Nanobody substitutions against a PDZ domain-containing protein from Ideonella sakaiensis

A leucine on one strand of the target, a PDZ domain-containing protein from Ideonella sakaiensis, is touched by all three CDR loops of the starting nanobody. The structures and binding effects described here are computed, not measured, and may be mistaken.

Target sequence: MGVDTGLLVAQASGPAAAAGISQGDVLLSINGAPAGNIDEVRAAVAKADKTVAVLIWRDGNKIFVPVRLG

Starting nanobody: EVQLLESGGGLVQPGGSLRLSCAASGRTSSIKLMGWFRQAPGKGREFVATIIWSSGSTYYGDSVKGRFTISRDNSKNTAYLQMNSLRAEDTAVYYCAATDEALRNQYSTSGYDYWGQGTQVTVSS

Here is the predicted structure of the unmutated complex.
Amino acid sequence: MGVDTGLLVAQASGPAAAAGISQGDVLLSINGAPAGNIDEVRAAVAKADKTVAVLIWRDGNKIFVPVRLG
Amino acid sequence: EVQLLESGGGLVQPGGSLRLSCAASGRTSSIKLMGWFRQAPGKGREFVATIIWSSGSTYYGDSVKGRFTISRDNSKNTAYLQMNSLRAEDTAVYYCAATDEALRNQYSTSGYDYWGQGTQVTVSS
């Protein structure tokens, strides 16, 4: 069973790419908040200080990735 | 900004094959995802397949896995849907869809910003 929720990373750039997030990953949550749409992602990033804990789905696994925003 | 034009639909017998094409024009360098949805009479649009434009990675709906193949030709800004082993339940209007956004739900119609006019595929004996 694949992941049918979350947001597909069609292209990674900036802080996300620097942290090792790549195209094909599925963004599941940011700092524990579900990433169901772009507005939720933007809200979570706006509330964060210097880093966010991003949960991604990659090759059948959930992986925590710390992303520095600064 | 981006215009999508489908072609290749038609009438085919069960077990047959068709290949759909979707040609993109306009600001095509920004395309991140390009794919296909279909709408049978009286139903909503169902996800069929999508491809990450830069990498060629593909995603399929459960009902078409193993029978349909999405591909792309970057030089022509065109996506293709090869449909094999067609069944009556594949009868639908097939819509090409694309987005220029890097982060989208690929399975949902809300993940796509640009849509073609649709091409009819009819599978009938």

Numbering is sequential along each chain, with no antibody scheme applied. That leucine is target Leu8, and the nanobody's CDR3 forms backbone hydrogen bonds with it and with target Ala10. Each candidate is built on and compared with the reference, the best design so far. All substitutions are in the nanobody.

1. R104K, in CDR3, is disfavored by the calculation. Arg104 makes the backbone hydrogen bond with target Leu8, whereas the lysine candidate cannot be placed reliably on the target. Lysine keeps both the positive charge and the backbone groups, so the contacts do not explain the result. Arg104 stays.

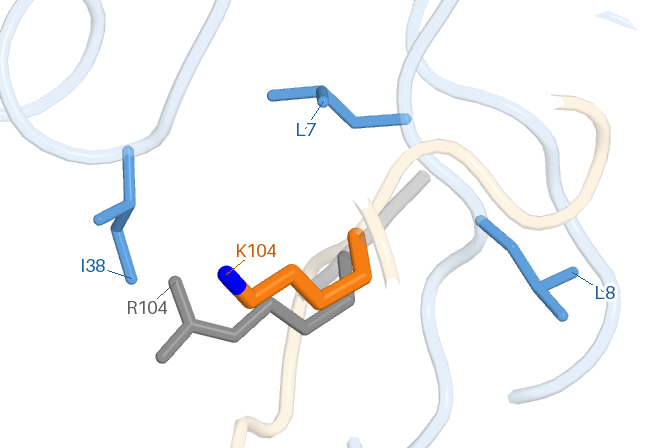
R104K near target Leu7, Leu8 and Ile38, with the old side chain gray, the new one orange and target residues blue, as in all the close-ups. In every panel, a dashed line is a polar contact in that particular model; the text goes by what most predictions agree on, which may be fewer bonds.

2. I52W, in CDR2, is expected to hurt. Ile52 rests against target Leu8 and Ala10, and with tryptophan no dependable binding pose emerges. A broad indole ring probably cannot fit where the compact, branched isoleucine sits. The reference is unchanged.

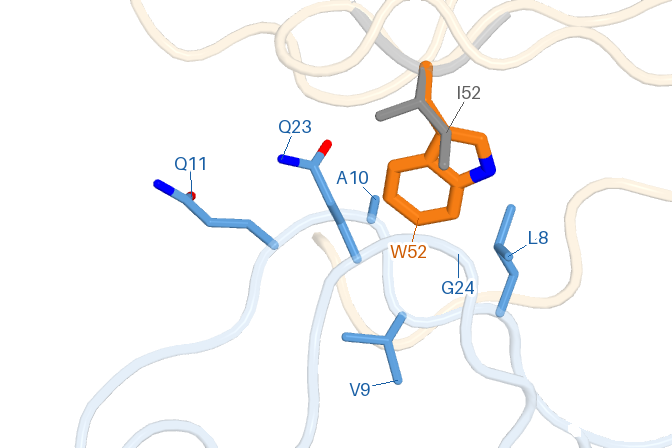
I52W laid onto the reference pose, near target Leu8, Ala10 and Gln23.

3. The calculation disfavors Y59H, also in CDR2. Tyr59 lies against target Leu8, while the histidine candidate's position on the target is uncertain. The smaller, more polar ring may be a poorer cover for a leucine side chain. Tyr59 is kept.

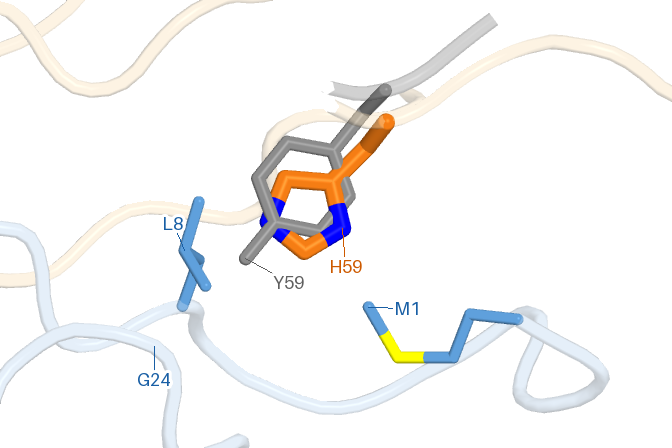
Y59H with target Met1, Leu8 and Gly24.

4. S57H/Y107R is strongly favored by the calculation. In CDR2, Ser57 has no consistent target contact, but His57 reaches target Gly24. In CDR3, Tyr107 leans on target Asp4, and Arg107 keeps that contact while adding a salt bridge, a natural pairing with a carboxylate. Elsewhere, nanobody Tyr59 gains a hydrogen bond to the target's Gly24 backbone and nanobody Ala102 gains a backbone bond with target Gln11, while nanobody Ser55 loses its hydrogen bond to target Gln23. The substitutions arrive together, so neither can be given the credit. Both enter the new reference.

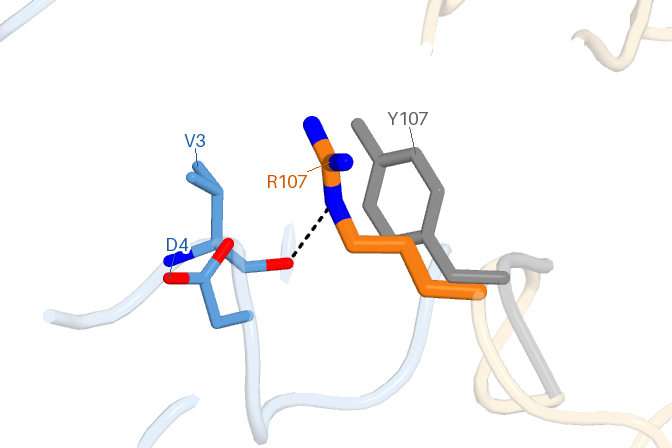
Y107R beside target Val3 and Asp4.

5. I52M is expected to hurt badly. Ile52 now touches target Gln23 as well as Leu8 and Ala10, and methionine leaves the complex without a trustworthy pose. Methionine is hydrophobic and close to isoleucine in volume, but longer and unbranched, which suggests that shape matters here as well as size. Ile52 remains.

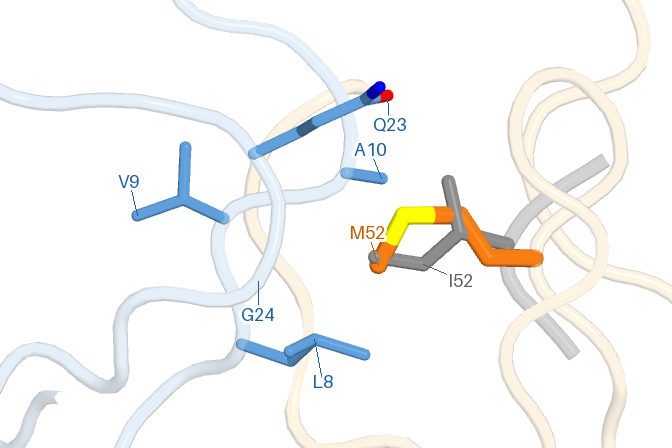
I52M among target Leu8, Ala10 and Gln23.

6. I52D/L103Y is heavily disfavored. In the reference, Ile52 covers target Leu8, Ala10 and Gln23, while Leu103 of CDR3 nestles among target Leu7, Val9, Leu27 and Ile38, a hydrophobic pocket between strands and a helix. The candidate has no reliable placement. Aspartate brings charge to a largely nonpolar contact, and tyrosine brings a bulky ring and a hydroxyl to the pocket. Either could be responsible, and neither is kept.

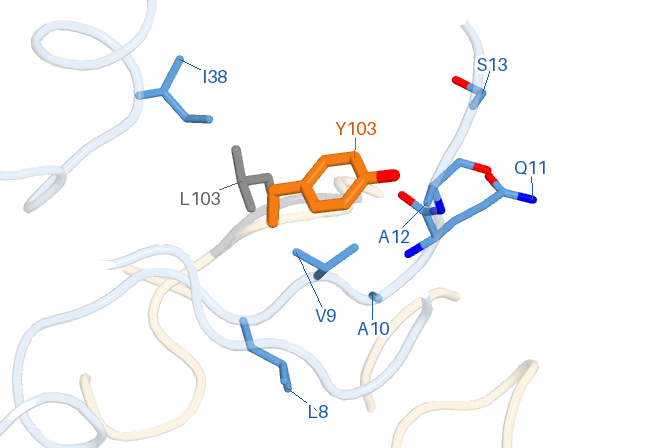
L103Y laid onto the reference pose, near target Leu8, Val9, Ala10 and Ile38.

7. Q106I, in CDR3, makes little predicted difference. Gln106 touches target Leu8, and isoleucine adds target Val3, which nanobody Tyr59 now also reaches. However, nanobody Leu33 loses target Leu8, and both His57 and the Tyr59 hydrogen bond lose target Gly24. The gains and losses may simply cancel. The reference keeps Gln106.

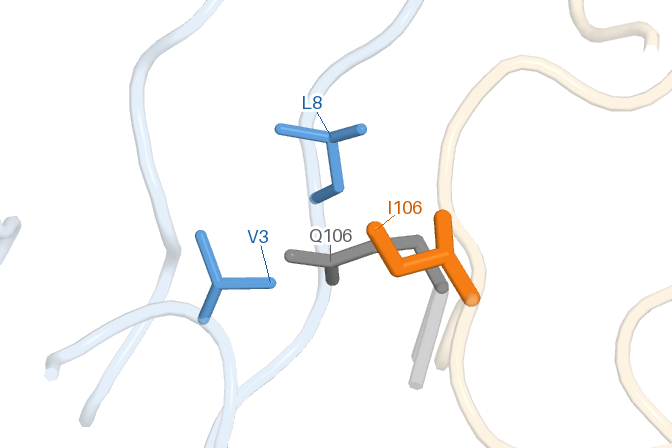
Q106I with target Val3 and Leu8.

8. The calculation strongly disfavors A102S/L103K, a pair in CDR3. Ala102 forms backbone hydrogen bonds with target Ala10 and Gln11, and Leu103 fills the hydrophobic pocket. With both replaced, the model finds no convincing arrangement. Serine could in principle make the same backbone bonds, so the cost of burying a charged lysine is the likelier cause, though this candidate does not separate the two. Both are dropped.

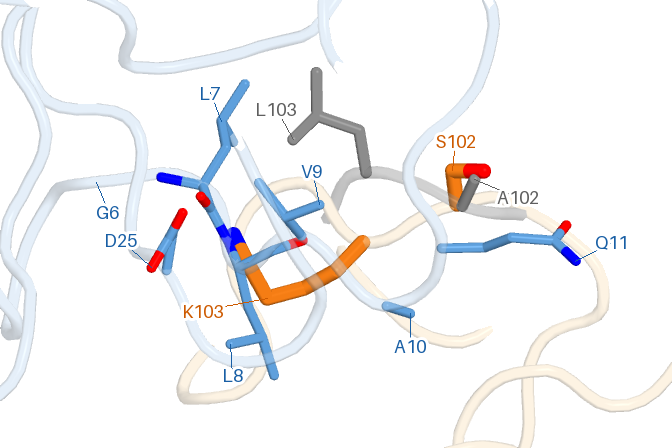
A102S/L103K laid onto the reference pose, near target Leu7, Val9, Ala10 and Gln11.

9. Q106W is expected to help. Where Gln106 touches only target Leu8, tryptophan spans target Val3, Leu8 and Val26. Its flat ring plausibly covers more of this nonpolar patch than glutamine or isoleucine can, and it does so without the losses elsewhere that accompany isoleucine. This candidate becomes the reference.

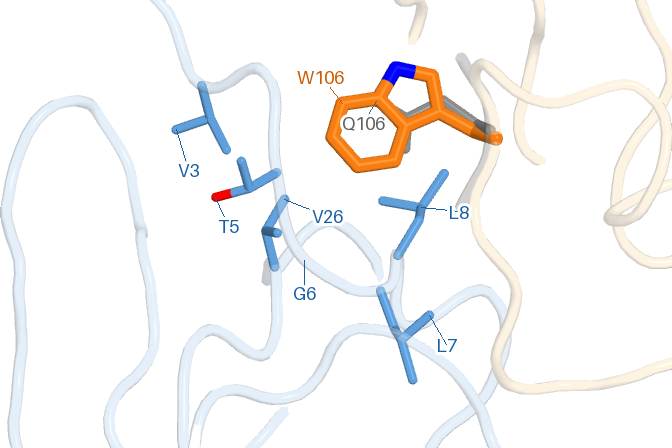
Q106W against target Val3, Leu8 and Val26.

10. A102R leaves the prediction about level. Arginine preserves alanine's backbone hydrogen bonds with target Ala10 and Gln11 and its contact with Gln11, and finds no new partner. Tolerance of so large a change suggests that this position works mainly through its backbone. Ala102 stays.

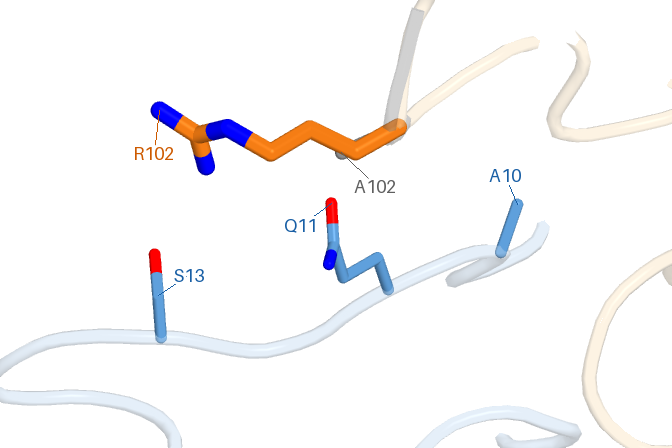
A102R beside target Ala10, Gln11 and Ser13.

11. S54D, in CDR2, is expected neither to help nor to hurt. Ser54 hydrogen-bonds to target Gln23, and so does aspartate. A glutamine amide can donate a bond to either a hydroxyl or a carboxylate, and the added charge brings no evident advantage. The reference retains Ser54.

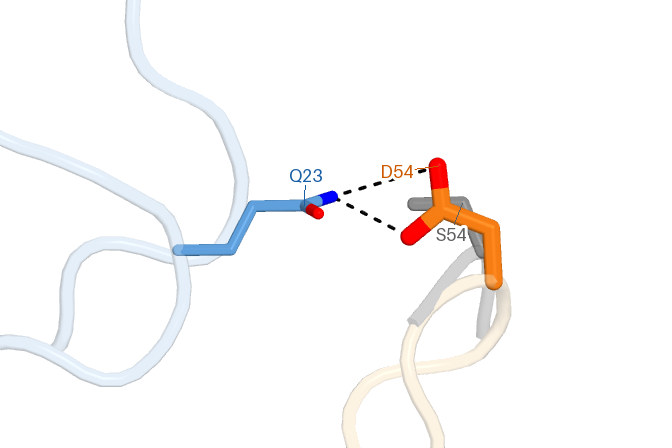
S54D next to target Gln23.

12. The calculation is indifferent to H57Q. His57 lies against target Gly24, whereas glutamine only grazes target Gln23 and Gly24. Loosening this contact costs little, so the histidine ring seems not to be essential. His57 is nonetheless carried forward, since glutamine offers no gain.

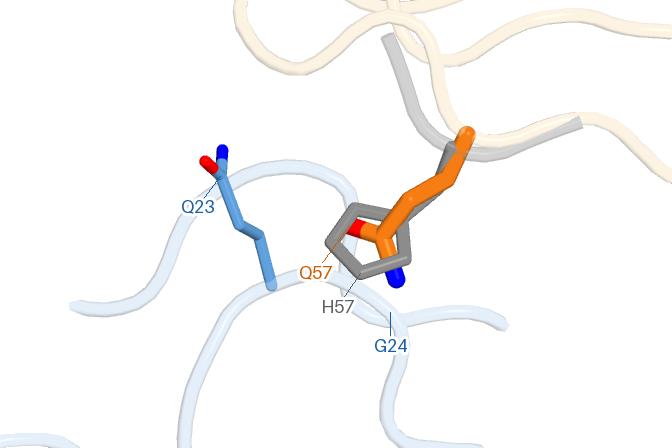
H57Q near target Gln23 and Gly24.

13. L33G/L103F is expected to hurt a great deal. Leu33 of CDR1 contacts target Leu8 and Ala10, and Leu103 contacts target Leu7, Val9, Leu27, Ile38 and Val41. The candidate's binding geometry is unresolved. Glycine removes a hydrophobic side chain, and phenylalanine may be too wide and rigid for the pocket, but their shares of the loss are unknown. Both leucines remain.

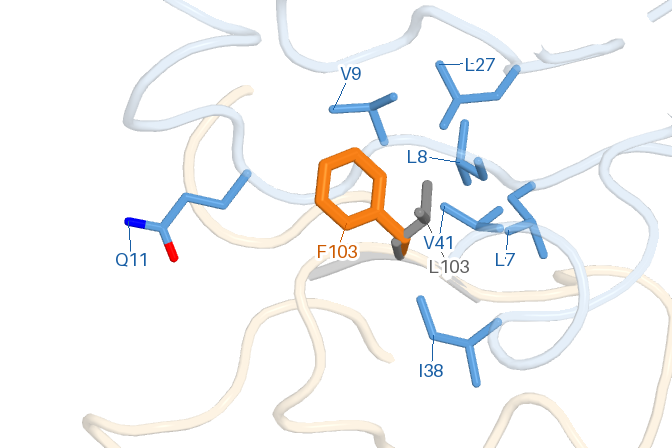
L103F among target Leu7, Val9, Leu27, Ile38 and Val41.

14. L103V/R107H is strongly disfavored by the calculation. Of Leu103's pocket partners, valine retains only target Leu7, losing Val9, Leu27, Ile38 and Val41. Arg107 touches target Asp4 in this reference, though without the earlier salt bridge, and histidine keeps the contact and adds a hydrogen bond to the Asp4 backbone. The contacts point to valine being too short to fill the pocket, although neither substitution is tested alone. The reference stands.

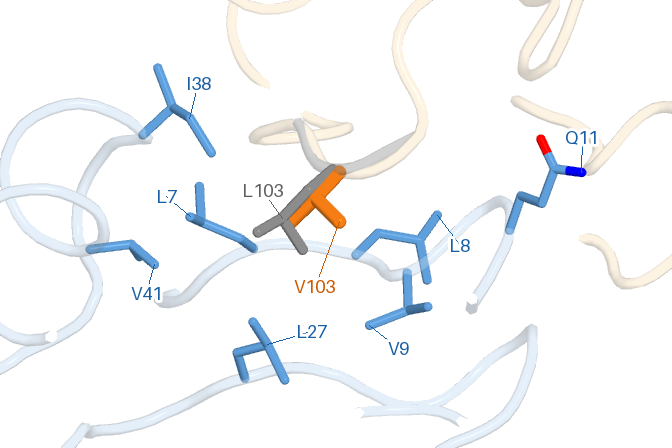
L103V with target Leu7, Val9, Leu27, Ile38 and Val41.

15. R104G has essentially no predicted effect. Glycine makes the same backbone hydrogen bond with target Leu8 as arginine does. The arginine side chain therefore appears dispensable here, which leaves the result with lysine, obtained in the starting design, unexplained. Glycine is not adopted.

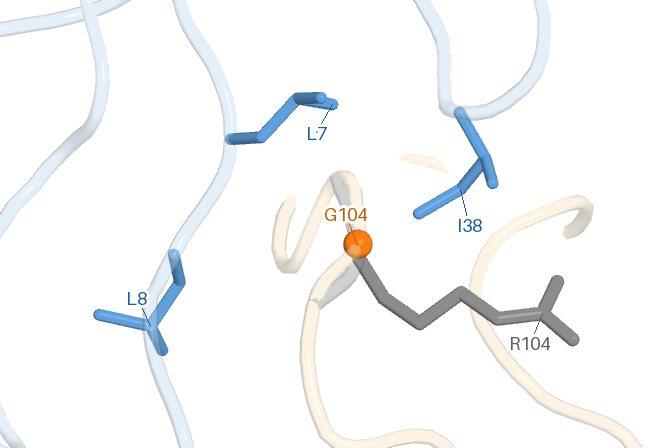
R104G near target Leu7, Leu8 and Ile38.

16. R107N comes out about even in the calculation. Arginine's contact with target Asp4 gives way to a hydrogen bond from asparagine to the Asp4 backbone. Nanobody Asn105 also gains a bond to the backbone of target Gly36, and nanobody Trp106 reaches Asp4. A positive charge at position 107 thus seems optional, at least with tryptophan beside it. Arg107 stays.

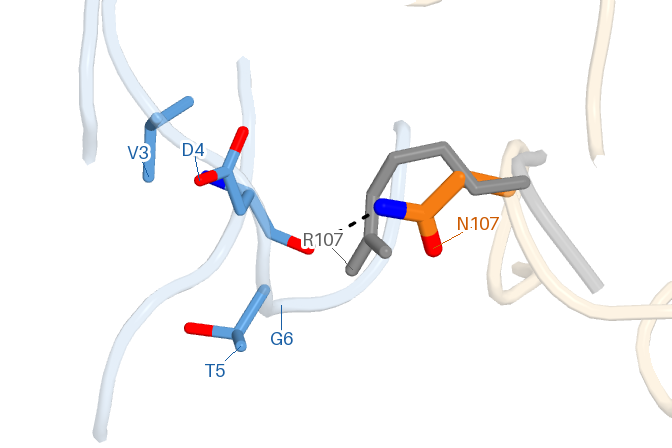
R107N beside target Val3, Asp4, Thr5 and Gly6.

17. The calculation weighs heavily against I52F. Isoleucine's contacts with target Leu8, Ala10 and Gln23 give way to a complex with no credible pose. Together with tryptophan and methionine, phenylalanine suggests that hydrophobicity alone is not enough and that this spot suits a short, branched side chain. Ile52 is kept.

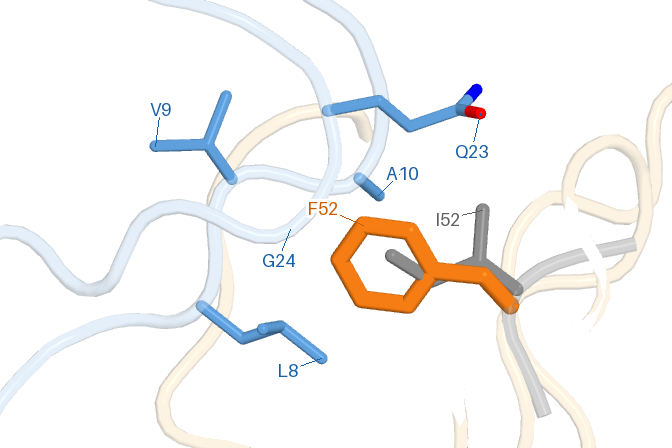
I52F among target Leu8, Ala10 and Gln23.

18. R104M is favored by the calculation. Methionine keeps arginine's backbone hydrogen bond with target Leu8 and also lays its side chain against that leucine. This added nonpolar contact is a plausible source of the gain, since arginine and glycine make only the backbone bond and come out alike. The candidate becomes the reference.

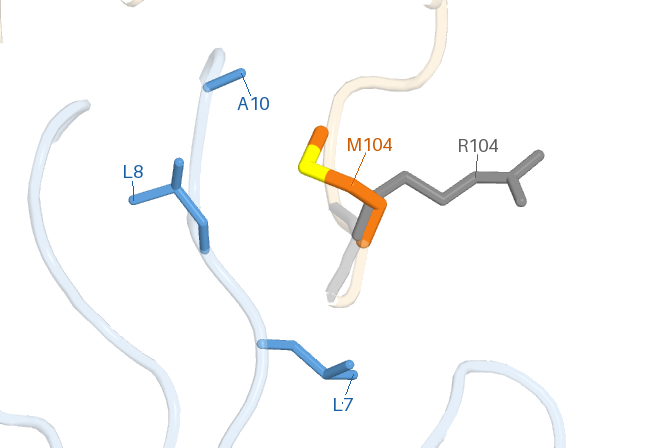
R104M with target Leu7, Leu8 and Ala10.

The best design overall carries S57H/R104M/Q106W/Y107R. The calculation favors it over the start by a wide margin and places it on the target with confidence.

Final nanobody: EVQLLESGGGLVQPGGSLRLSCAASGRTSSIKLMGWFRQAPGKGREFVATIIWSSGHTYYGDSVKGRFTISRDNSKNTAYLQMNSLRAEDTAVYYCAATDEALMNWRSTSGYDYWGQGTQVTVSS

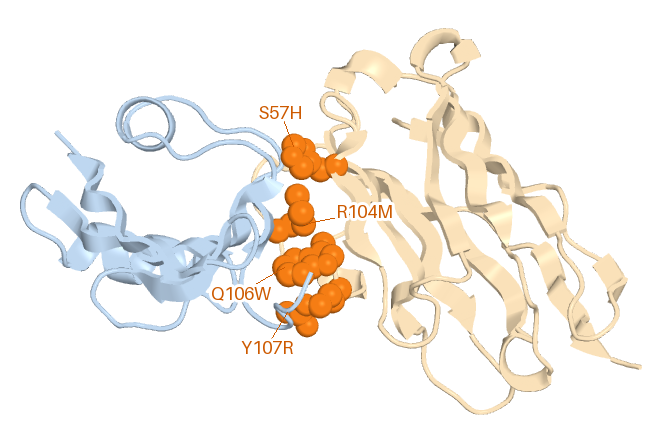
The whole final complex, with the target pale blue, the nanobody pale orange and the side chains that differ from the start as orange spheres.

The predictions favor a binder that pairs its backbone with this target and surrounds target Leu8 with nonpolar surface. Nanobody positions 102 and 104 supply the backbone hydrogen bonds to target Leu8, Ala10 and Gln11. Position 102 accepts alanine or arginine, while methionine does best among the residues tried at 104. Nanobody Leu33, Ile52, Tyr59, Met104 and Trp106 all meet target Leu8, and the large ring at 106 extends in the final model to target Thr5, Leu7 and Val26.

Two aliphatic side chains appear to need a close fit: nanobody Ile52 against target Leu8, Ala10 and Gln23, and nanobody Leu103 in the pocket of target Leu7, Val9, Leu27 and Ile38. The polar rim looks more forgiving, with serine or aspartate at nanobody position 54, histidine or glutamine at 57, and arginine or asparagine at 107 faring about equally.

The predictions argue against aromatic rings or methionine at 52, histidine at 59 and lysine at 104. They also discourage aspartate at 52, glycine at 33, and shorter, aromatic or charged replacements for Leu103, though that evidence comes only from paired substitutions.